The target was a nucleotidyltransferase domain-containing protein from Eisenbergiella tayi.

Target sequence, possibly a single domain: MQELLLTDEIVDRIKVEAIDLVKDIMGVNLVQVILYGSCARGDFTDDSDIDIALLINCDRMEAKKYEDGLASAATELAMKYFAIVNFVSPL

Starting nanobody, numbered sequentially along the chain: QVQLQESGGGLVQAGGSLRLSCAASGSTSSIFAMGWYRQAPGKLRELVAAIAAGGPTAYADSVKGRFTISRDNAKNTVYLQMNSLKAEDTAVYYCNALGIRGGKRVAYWGQGTQVTVSS

Predicted starting complex, target first:
Amino acid sequence: MQELLLTDEIVDRIKVEAIDLVKDIMGVNLVQVILYGSCARGDFTDDSDIDIALLINCDRMEAKKYEDGLASAATELAMKYFAIVNFVSPL
Amino acid sequence: QVQLQESGGGLVQAGGSLRLSCAASGSTSSIFAMGWYRQAPGKLRELVAAIAAGGPTAYADSVKGRFTISRDNAKNTVYLQMNSLKAEDTAVYYCNALGIRGGKRVAYWGQGTQVTVSS
């Protein structure tokens, strides 16, 4: 068993890689990637989720097409960084 | 604690298939992802395939279309079906599980199982 520490450096790395993954999925429909919640405030703990909002330039029907890709990206990041990553699109 | 037991590795001819199994036992209710890594001699360990508790999967580019990860929740077992095997797939394959224990994120690793692909 290996305990895993969530640090500012790991959070930053997750955000950078999430940007790359989501850009590959959404292309021009991705406007901005925003870290929010405890990781944005800096008061996260080792069991905190990584909450990422996606500002998008498309309607709900188009956004729904990306759901499988985003879930795969979250799964990849979870395995690489041992963290729960949530993508949300606040239309 | 979680224990991971791998099985299904071995020697196989190129173009052949193998199915790896990873059975999780112990405190498994907190596992949120499971997957397979592999490591060939002199190379870095790489993610091969992963499956999240909700069902989403991810694959390394080098195995997409050839490998399939799946889960049997009743048995707490994850499978890696490996088809169209190539020499470059030769490695030790490690099962991995991610969970939460005592408010902390933890990783569990299997002992590894050797996969050898011959021509």
């Amino acid at each position: 068993m290996q305990e895993l520490l969530l640090t500012d450096e790991i959070v930053d790395r997750i955000k950078v890689e999430a940007i790359d993954l989501v850009k590959d999925i959404m292309g021009v429909n991705l406007v901005q990637v925003i870290l929010y919640g405890s990781c944005a405030r800096g008061d996260f703990t080792d069991d905190s989720d990584i909450d990422i909002a996606l500002l998008i330039n498309c309607d709900r029907m188009e956004a729904k097409k990306y759901e499988d890709g985003l879930a795969s990206a979250a799964t990849e990041l979870a395995m690489k960084y041992f963290a729960i990553v949530n993508f949300v699109s606040p239309l | 604690q979680v224990q991971l037991q791998e099985s299904g590795g071995g020697l196989v001819q190129a173009g052949g298939s193998l199915r790896l199994s990873c059975a999780a036992s112990g405190s498994t209710s907190s596992i949120f992802a499971m997957g397979w890594y592999r490591q060939a001699p002199g190379k870095l360990r790489e993610l091969v395939a992963a499956i999240a508790a909700g069902g989403p999967t991810a694959y390394a580019d080098s195995v997409k279309g050839r490998f399939t990860i799946s889960r049997d929740n009743a048995k707490n077992t994850v499978y890696l079906q490996m088809n169209s095997l190539k020499a470059e797939d030769t490695a030790v394959y490690y099962c991995n599980a991610l969970g939460i224990r005592g408010g902390k994120r933890v990783a569990y690793w299997g002992q590894g199982t050797q996969v050898t692909v011959s021509s």

All structures, and the effects of all sequence changes, were inferred by computation rather than measured.

In the first step, Ile100→Phe/Arg105→Phe made predicted binding weaker. In the binder's CDR3, Ile100 had only grazed target Ile84. Arg105 had hydrogen-bonded to the backbone of target Leu4, Asp46, Asp47 and Ser48, formed a salt bridge with Asp49, and lain against Ala83 and Ile84. A phenyl ring cannot reproduce arginine's polar contacts, which may have mattered, but the variant could not be placed reliably. The starting design remained the reference.

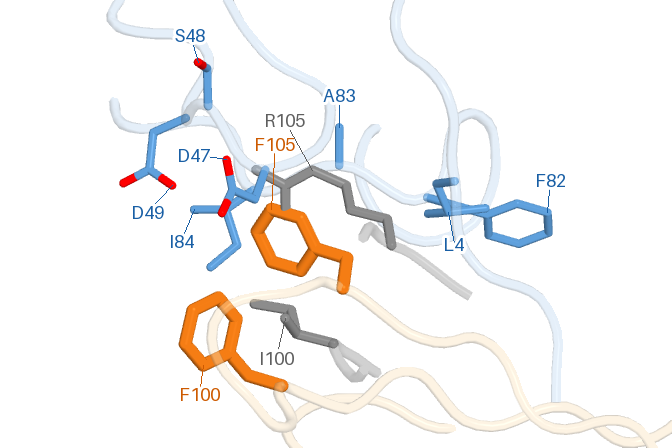
Ile100→Phe/Arg105→Phe near target Leu4, Asp47, Asp49 and Ile84, with old side chains in gray, new ones in orange and target residues in blue. The close-ups each come from a single predicted structure, whose polar contacts are dashed; the text follows the consensus of the predictions, so the two can differ.

Adding Leu98→Glu/Arg105→Lys was expected to weaken binding. Leu98 in CDR3 had rested against target Met79 and Phe82, a nonpolar surface poorly suited to a carboxylate. Lysine kept the charge at binder position 105 but offered fewer hydrogen-bond donors. No dependable arrangement emerged, and either substitution could have been responsible.

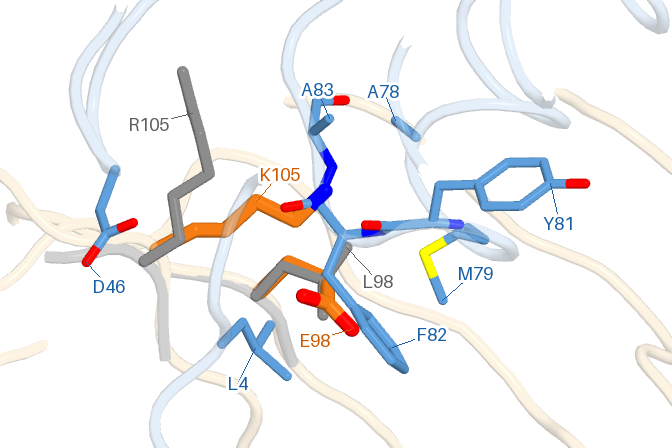
Leu98→Glu/Arg105→Lys, laid onto the earlier design's pose, near target Leu4, Asp46, Met79 and Phe82.

The Ala52→Tyr/Ala58→Ile variant was predicted to be detrimental. Both CDR2 alanines had sat against a target helix, Ala52 at Thr75 and Ala58 at Thr75 and Glu76. The variant's placement was uncertain, possibly because larger side chains kept the loop from approaching the helix closely.

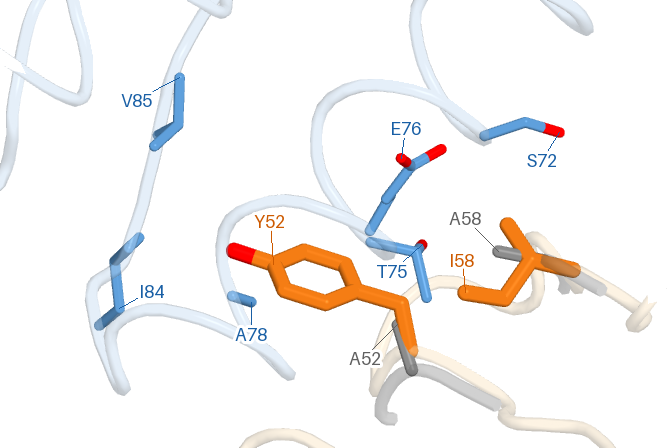
Ala52→Tyr/Ala58→Ile near target Ser72, Thr75 and Glu76.

For Pro56→Leu/Arg105→Gly, modelled binding was weaker than that of the reference. Pro56 in CDR2 had touched target Ala71, where leucine added bulk, while glycine removed the whole side chain that had reached the target's Asp46–Asp49 loop. Without a credible model of the complex, the two effects could not be separated.

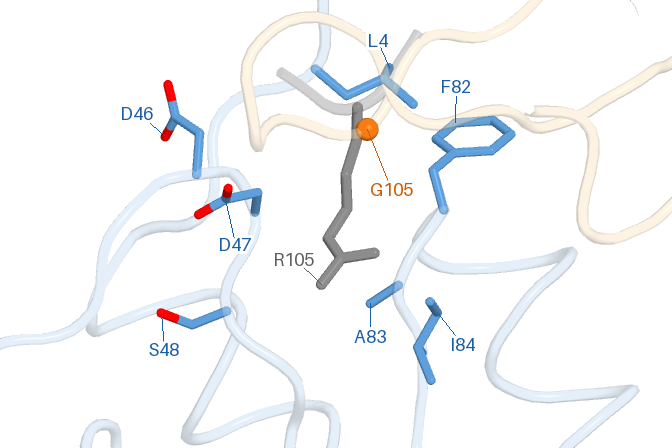
Arg105→Gly, laid onto the earlier design's pose, near target Asp46, Asp47, Ser48 and Ile84.

As a result of Phe32→Tyr/Pro56→Ala, predicted affinity rose. Tyr32 in CDR1 kept the contact with target Ile84, and Ala56 kept that with target Ala71. Binder Ala33 gained a contact with target Met79, while binder Ala107 lost one with target Phe82. A more polar ring or a less constrained CDR2 may have helped, though the contacts gave no clear explanation. This variant became the reference.

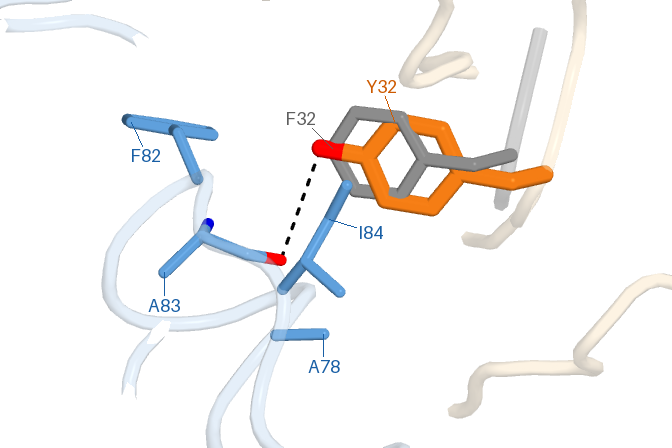
Phe32→Tyr near target Ala78, Phe82, Ala83 and Ile84.

Tyr32→Phe/Ala56→Thr weakened computed binding. The replaced residues had contacted target Ile84 and Ala71, respectively, and no reliable pose remained. This variant differed from the starting design, which had a defined interface, only in having threonine for proline at position 56. That suggested a branched side chain fitted poorly against the target helix.

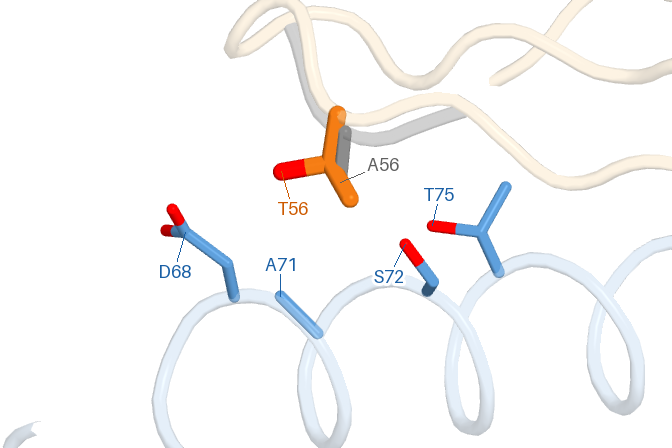
Ala56→Thr near target Asp68, Ala71, Ser72 and Thr75.

Introducing Tyr32→Asn/Ala107→Ser was also expected to loosen binding. Asparagine offered less nonpolar surface to target Ile84 than tyrosine had. Ala107 in CDR3 had formed a backbone-to-backbone hydrogen bond with target Gln2, which serine could in principle retain. The binder's position was unresolved, however, so the cause stayed open.

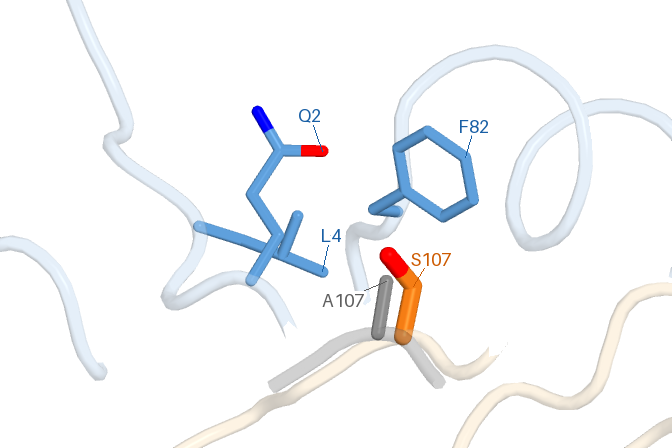
Ala107→Ser near target Gln2, Leu4 and Phe82.

The prediction for Ala52→Thr/Ala107→Trp was strongly unfavorable. The alanines had lain close to the target, one against Thr75 and the other bonded through its backbone to Gln2. Branching at the first site or a bulky indole at the second may have caused crowding, but no trustworthy complex was available to show which.

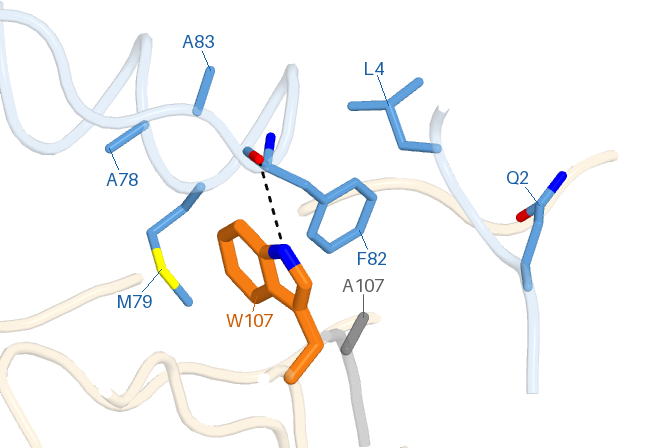
Ala107→Trp near target Gln2, Leu4, Met79 and Phe82.

Modelled binding of the Arg105→Met/Tyr108→Arg variant was on par with the reference, which was retained. Met105 gave up arginine's hydrogen bonds but lay against target Phe82 and Ile84, and Arg108 in CDR3 kept tyrosine's contact with target Met1. Binder Tyr32 and Leu98 gained contacts with target Ala78, as did binder Asn96 with target Met79, while binder Trp109 left target Phe82. Arginine at position 105 was thus dispensable in this pairing, perhaps because a long, flexible nonpolar chain compensated through packing.

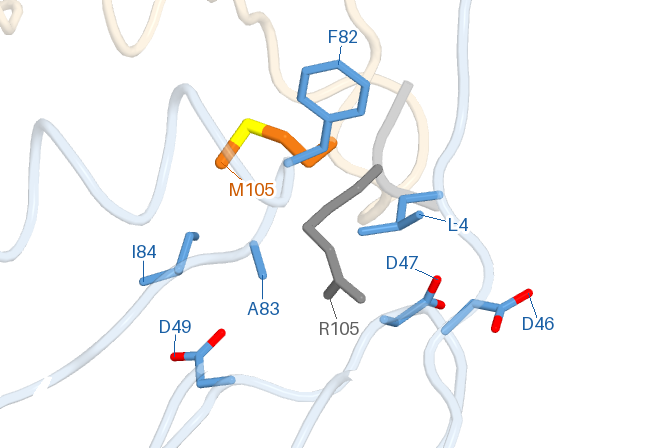
Arg105→Met near target Leu4, Asp47, Phe82 and Ile84.

With Tyr32→Trp/Arg105→Asp, predicted affinity fell sharply. Tryptophan enlarged the ring that had met target Ile84. Aspartate put a short, negative side chain where arginine had bonded to the loop carrying target Asp46, Asp47 and Asp49. Repulsion was plausible, although the variant found no settled position and the tryptophan may have contributed.

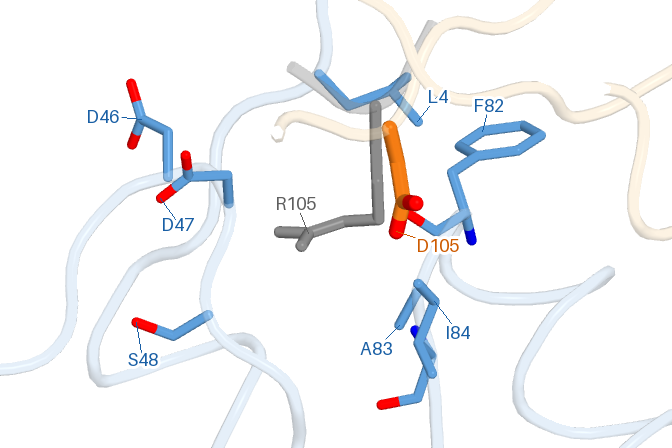
Arg105→Asp, laid onto the earlier design's pose, near target Asp46, Asp47, Ser48 and Ile84.

Tyr32→Glu/Arg101→Lys left predicted binding about the same and was not adopted. Glu32 still touched target Ile84, presumably through its methylene groups, and Lys101 in CDR3 still touched target Met1. Binder Leu98 shifted from target Met79 to Ala78, and binder Ala107 regained target Phe82. Binder Arg105 recovered the salt bridge with target Asp49 but stopped packing against Leu4. An aromatic ring at position 32 therefore appeared unnecessary in this pairing.

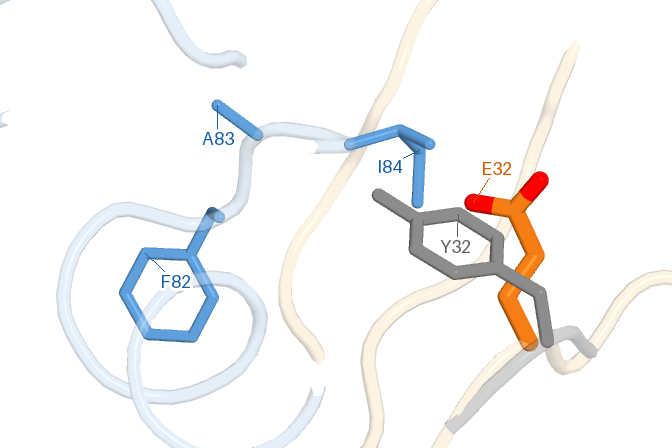
Tyr32→Glu near target Phe82, Ala83 and Ile84.

Adding Val106→Phe/Ala107→Ser was expected to tighten binding. In CDR3, Val106 had touched target Met1, Gln2 and Glu3, and Phe106 retained Met1 and Glu3. Ser107 kept the backbone bond to Gln2 and added contacts with target Leu4 and Phe82. Binder Ile100 settled against target Ile84, and binder Lys104 formed a salt bridge with target Glu3. Binder Leu98 moved from target Met79 to Ala78, and binder Arg101 left target Met1.

A broad ring beside a small residue may have fitted the target's N-terminus more closely. The result also hinted that asparagine, rather than serine, had been the liability in Tyr32→Asn/Ala107→Ser. This variant became the reference.

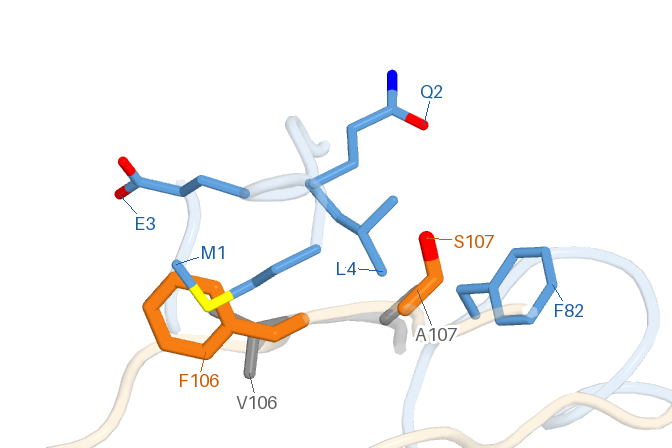
Val106→Phe/Ala107→Ser near target Met1, Gln2, Glu3, Leu4 and Phe82.

Ala97→Leu/Arg105→Leu was computed to be detrimental. Ala97 in CDR3 had only brushed target Met79, and Leu97 made no consistent target contact. Leu105 lay against target Phe82, Ala83 and Ile84 but lost the backbone bonds to Leu4, Asp46 and Phe82. Binder Tyr37, Asn96 and Leu98 gained contacts with target Met79, while binder Ala33, Ile100 and Lys104 lost theirs with target Met79, Ile84 and Glu3, respectively. Since methionine had been tolerated without the hydrogen bonds, leucine's branched shape or the added bulk at position 97 may have mattered.

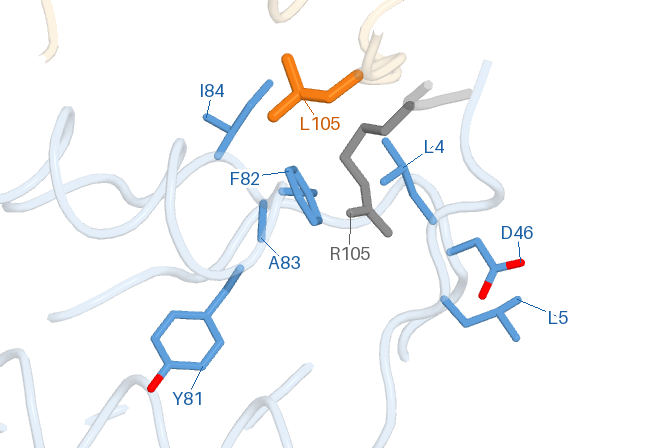
Arg105→Leu near target Leu4, Asp46, Phe82, Ala83 and Ile84.

For Arg105→Ile/Phe106→Tyr, modelled binding was far weaker than that of the reference. Isoleucine replaced the arginine bonded to target Asp46 and Phe82 with a short, branched chain, and tyrosine added a hydroxyl to the ring beside target Met1 and Glu3. Either might have disturbed the fit of CDR3, but the binder could not be located with confidence.

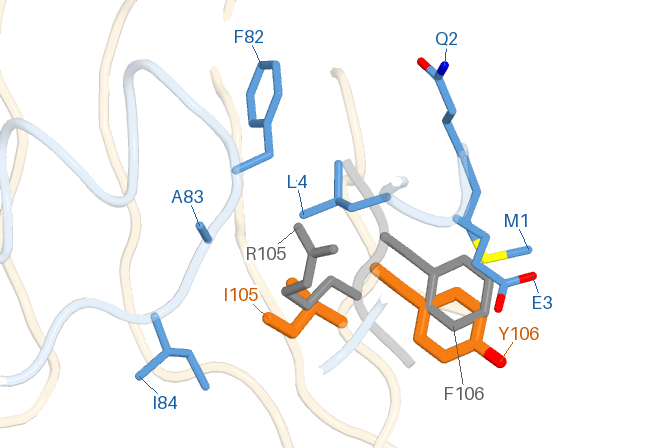
Arg105→Ile/Phe106→Tyr near target Met1, Glu3, Leu4, Phe82 and Ile84.

Following Tyr32→Phe/Ala50→Ile, predicted affinity dropped steeply, and no reliable complex was obtained. Tyr32 had contacted target Ile84, and Ala50 in CDR2 had contacted target Met79. Phenylalanine at position 32 had been compatible with the starting interface, so isoleucine crowding Met79 was the likelier cause, though it was not tested alone.

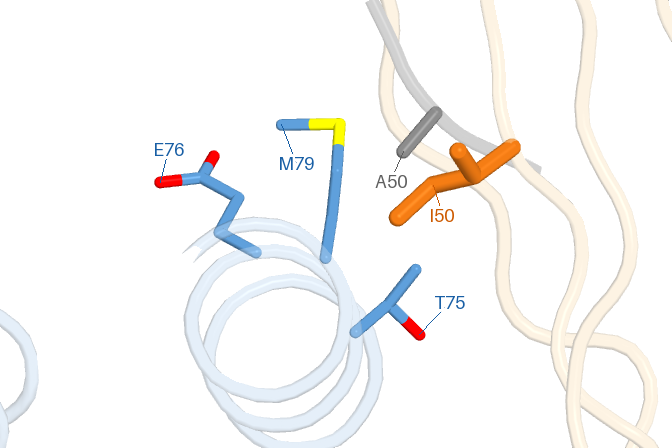
Ala50→Ile near target Thr75, Glu76 and Met79.

Met34→Ile/Ile100→Val made predicted binding stronger. Ile34 in CDR1, like the methionine, was only marginally in contact with target Met79, and the smaller Val100 still met target Ile84. Binder Asn96 gained a contact with target Phe82, and binder Leu98 regained target Met79. The losses were binder Lys104's salt bridge to target Glu3, binder Arg105's backbone bond to target Leu4, and binder Ser107's contact with target Phe82. The loops may have settled better around the nonpolar patch, but the contacts did not clearly explain the gain. This variant became the reference.

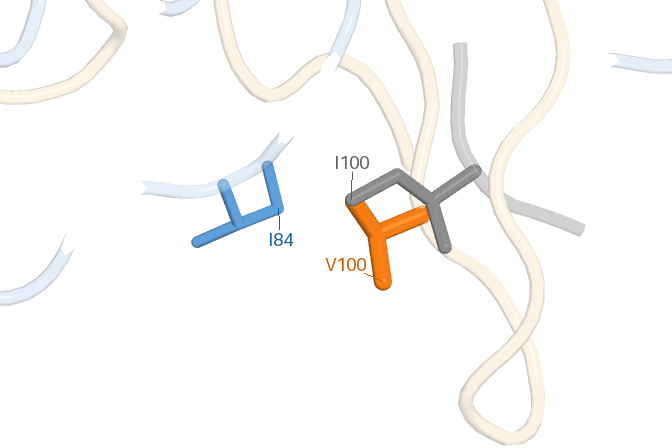
Ile100→Val beside target Ile84.

Adding Thr57→Ser/Tyr108→Ser was expected to make no real difference, and the reference was kept. Ser57 in CDR2 preserved the hydrogen bond to target Ser72, which used the binder's backbone and so presumably did not need threonine's methyl group. Ser108 lost tyrosine's contact with target Met1. Binder Lys104 gained a salt bridge and binder Arg105 a backbone hydrogen bond, both with target Asp47, while Arg105 left target Ala83.

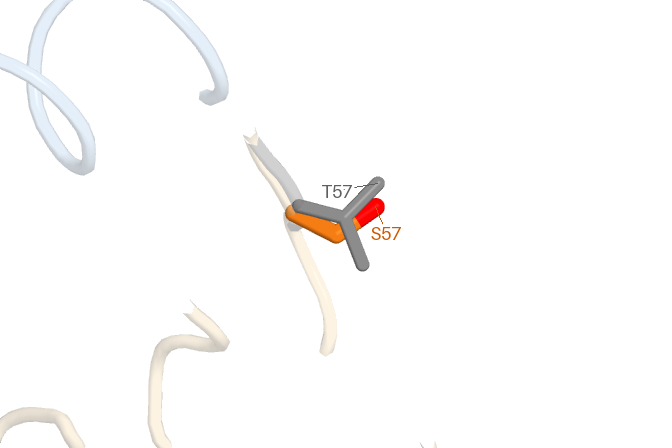
Thr57→Ser, with no target residue close enough to be drawn.

The best design overall carried Phe32→Tyr/Met34→Ile/Pro56→Ala/Ile100→Val/Val106→Phe/Ala107→Ser. Its interface was confidently modelled, and it was predicted to bind far better than the starting nanobody.

Final sequence: QVQLQESGGGLVQAGGSLRLSCAASGSTSSIYAIGWYRQAPGKLRELVAAIAAGGATAYADSVKGRFTISRDNAKNTVYLQMNSLKAEDTAVYYCNALGVRGGKRFSYWGQGTQVTVSS

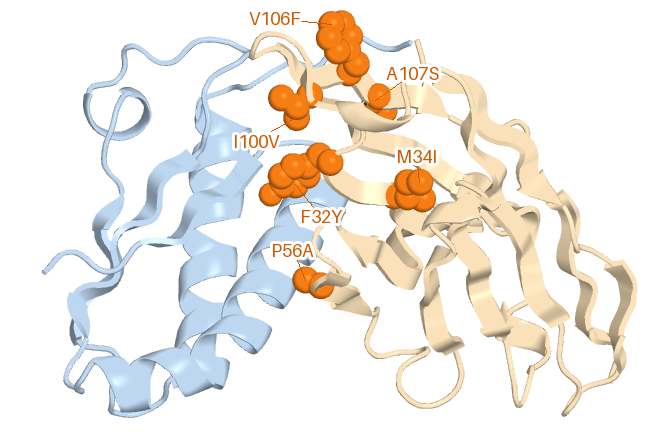
The whole final complex, with the target in pale blue, the binder in pale orange and side chains that differ from the start as orange spheres.

Because substitutions came in pairs, preferences at single positions remained inferences. The predictions favored nonpolar cover for target Ala78, Met79, Phe82 and Ile84. In the binder, Leu98 spanned the first three, Tyr32 and Val100 met Ile84, and Ala33, Ala50, Asn96 and framework Tyr37, Leu47 and Trp109 completed the cover. Along the target helix from Ala71 to Met79, they favored alanines at binder positions 50, 52, 56 and 58, with the backbone of residue 57 bonded to target Ser72.

At the target's N-terminus, the predictions favored binder Phe106 against Met1 and a small residue at 107 bonded through its backbone to Gln2, while position 108 was permissive. Binder position 105 appeared to need a long, flexible side chain, either arginine, which reached the backbone of target Asp46 and Phe82, or methionine, although lysine fared poorly when paired with Glu98. The changes to avoid, on these predictions, were added bulk or branching on the CDR2 face, large rings at 100 or 107, a charge at 98, and short, branched, aromatic or acidic residues at 105.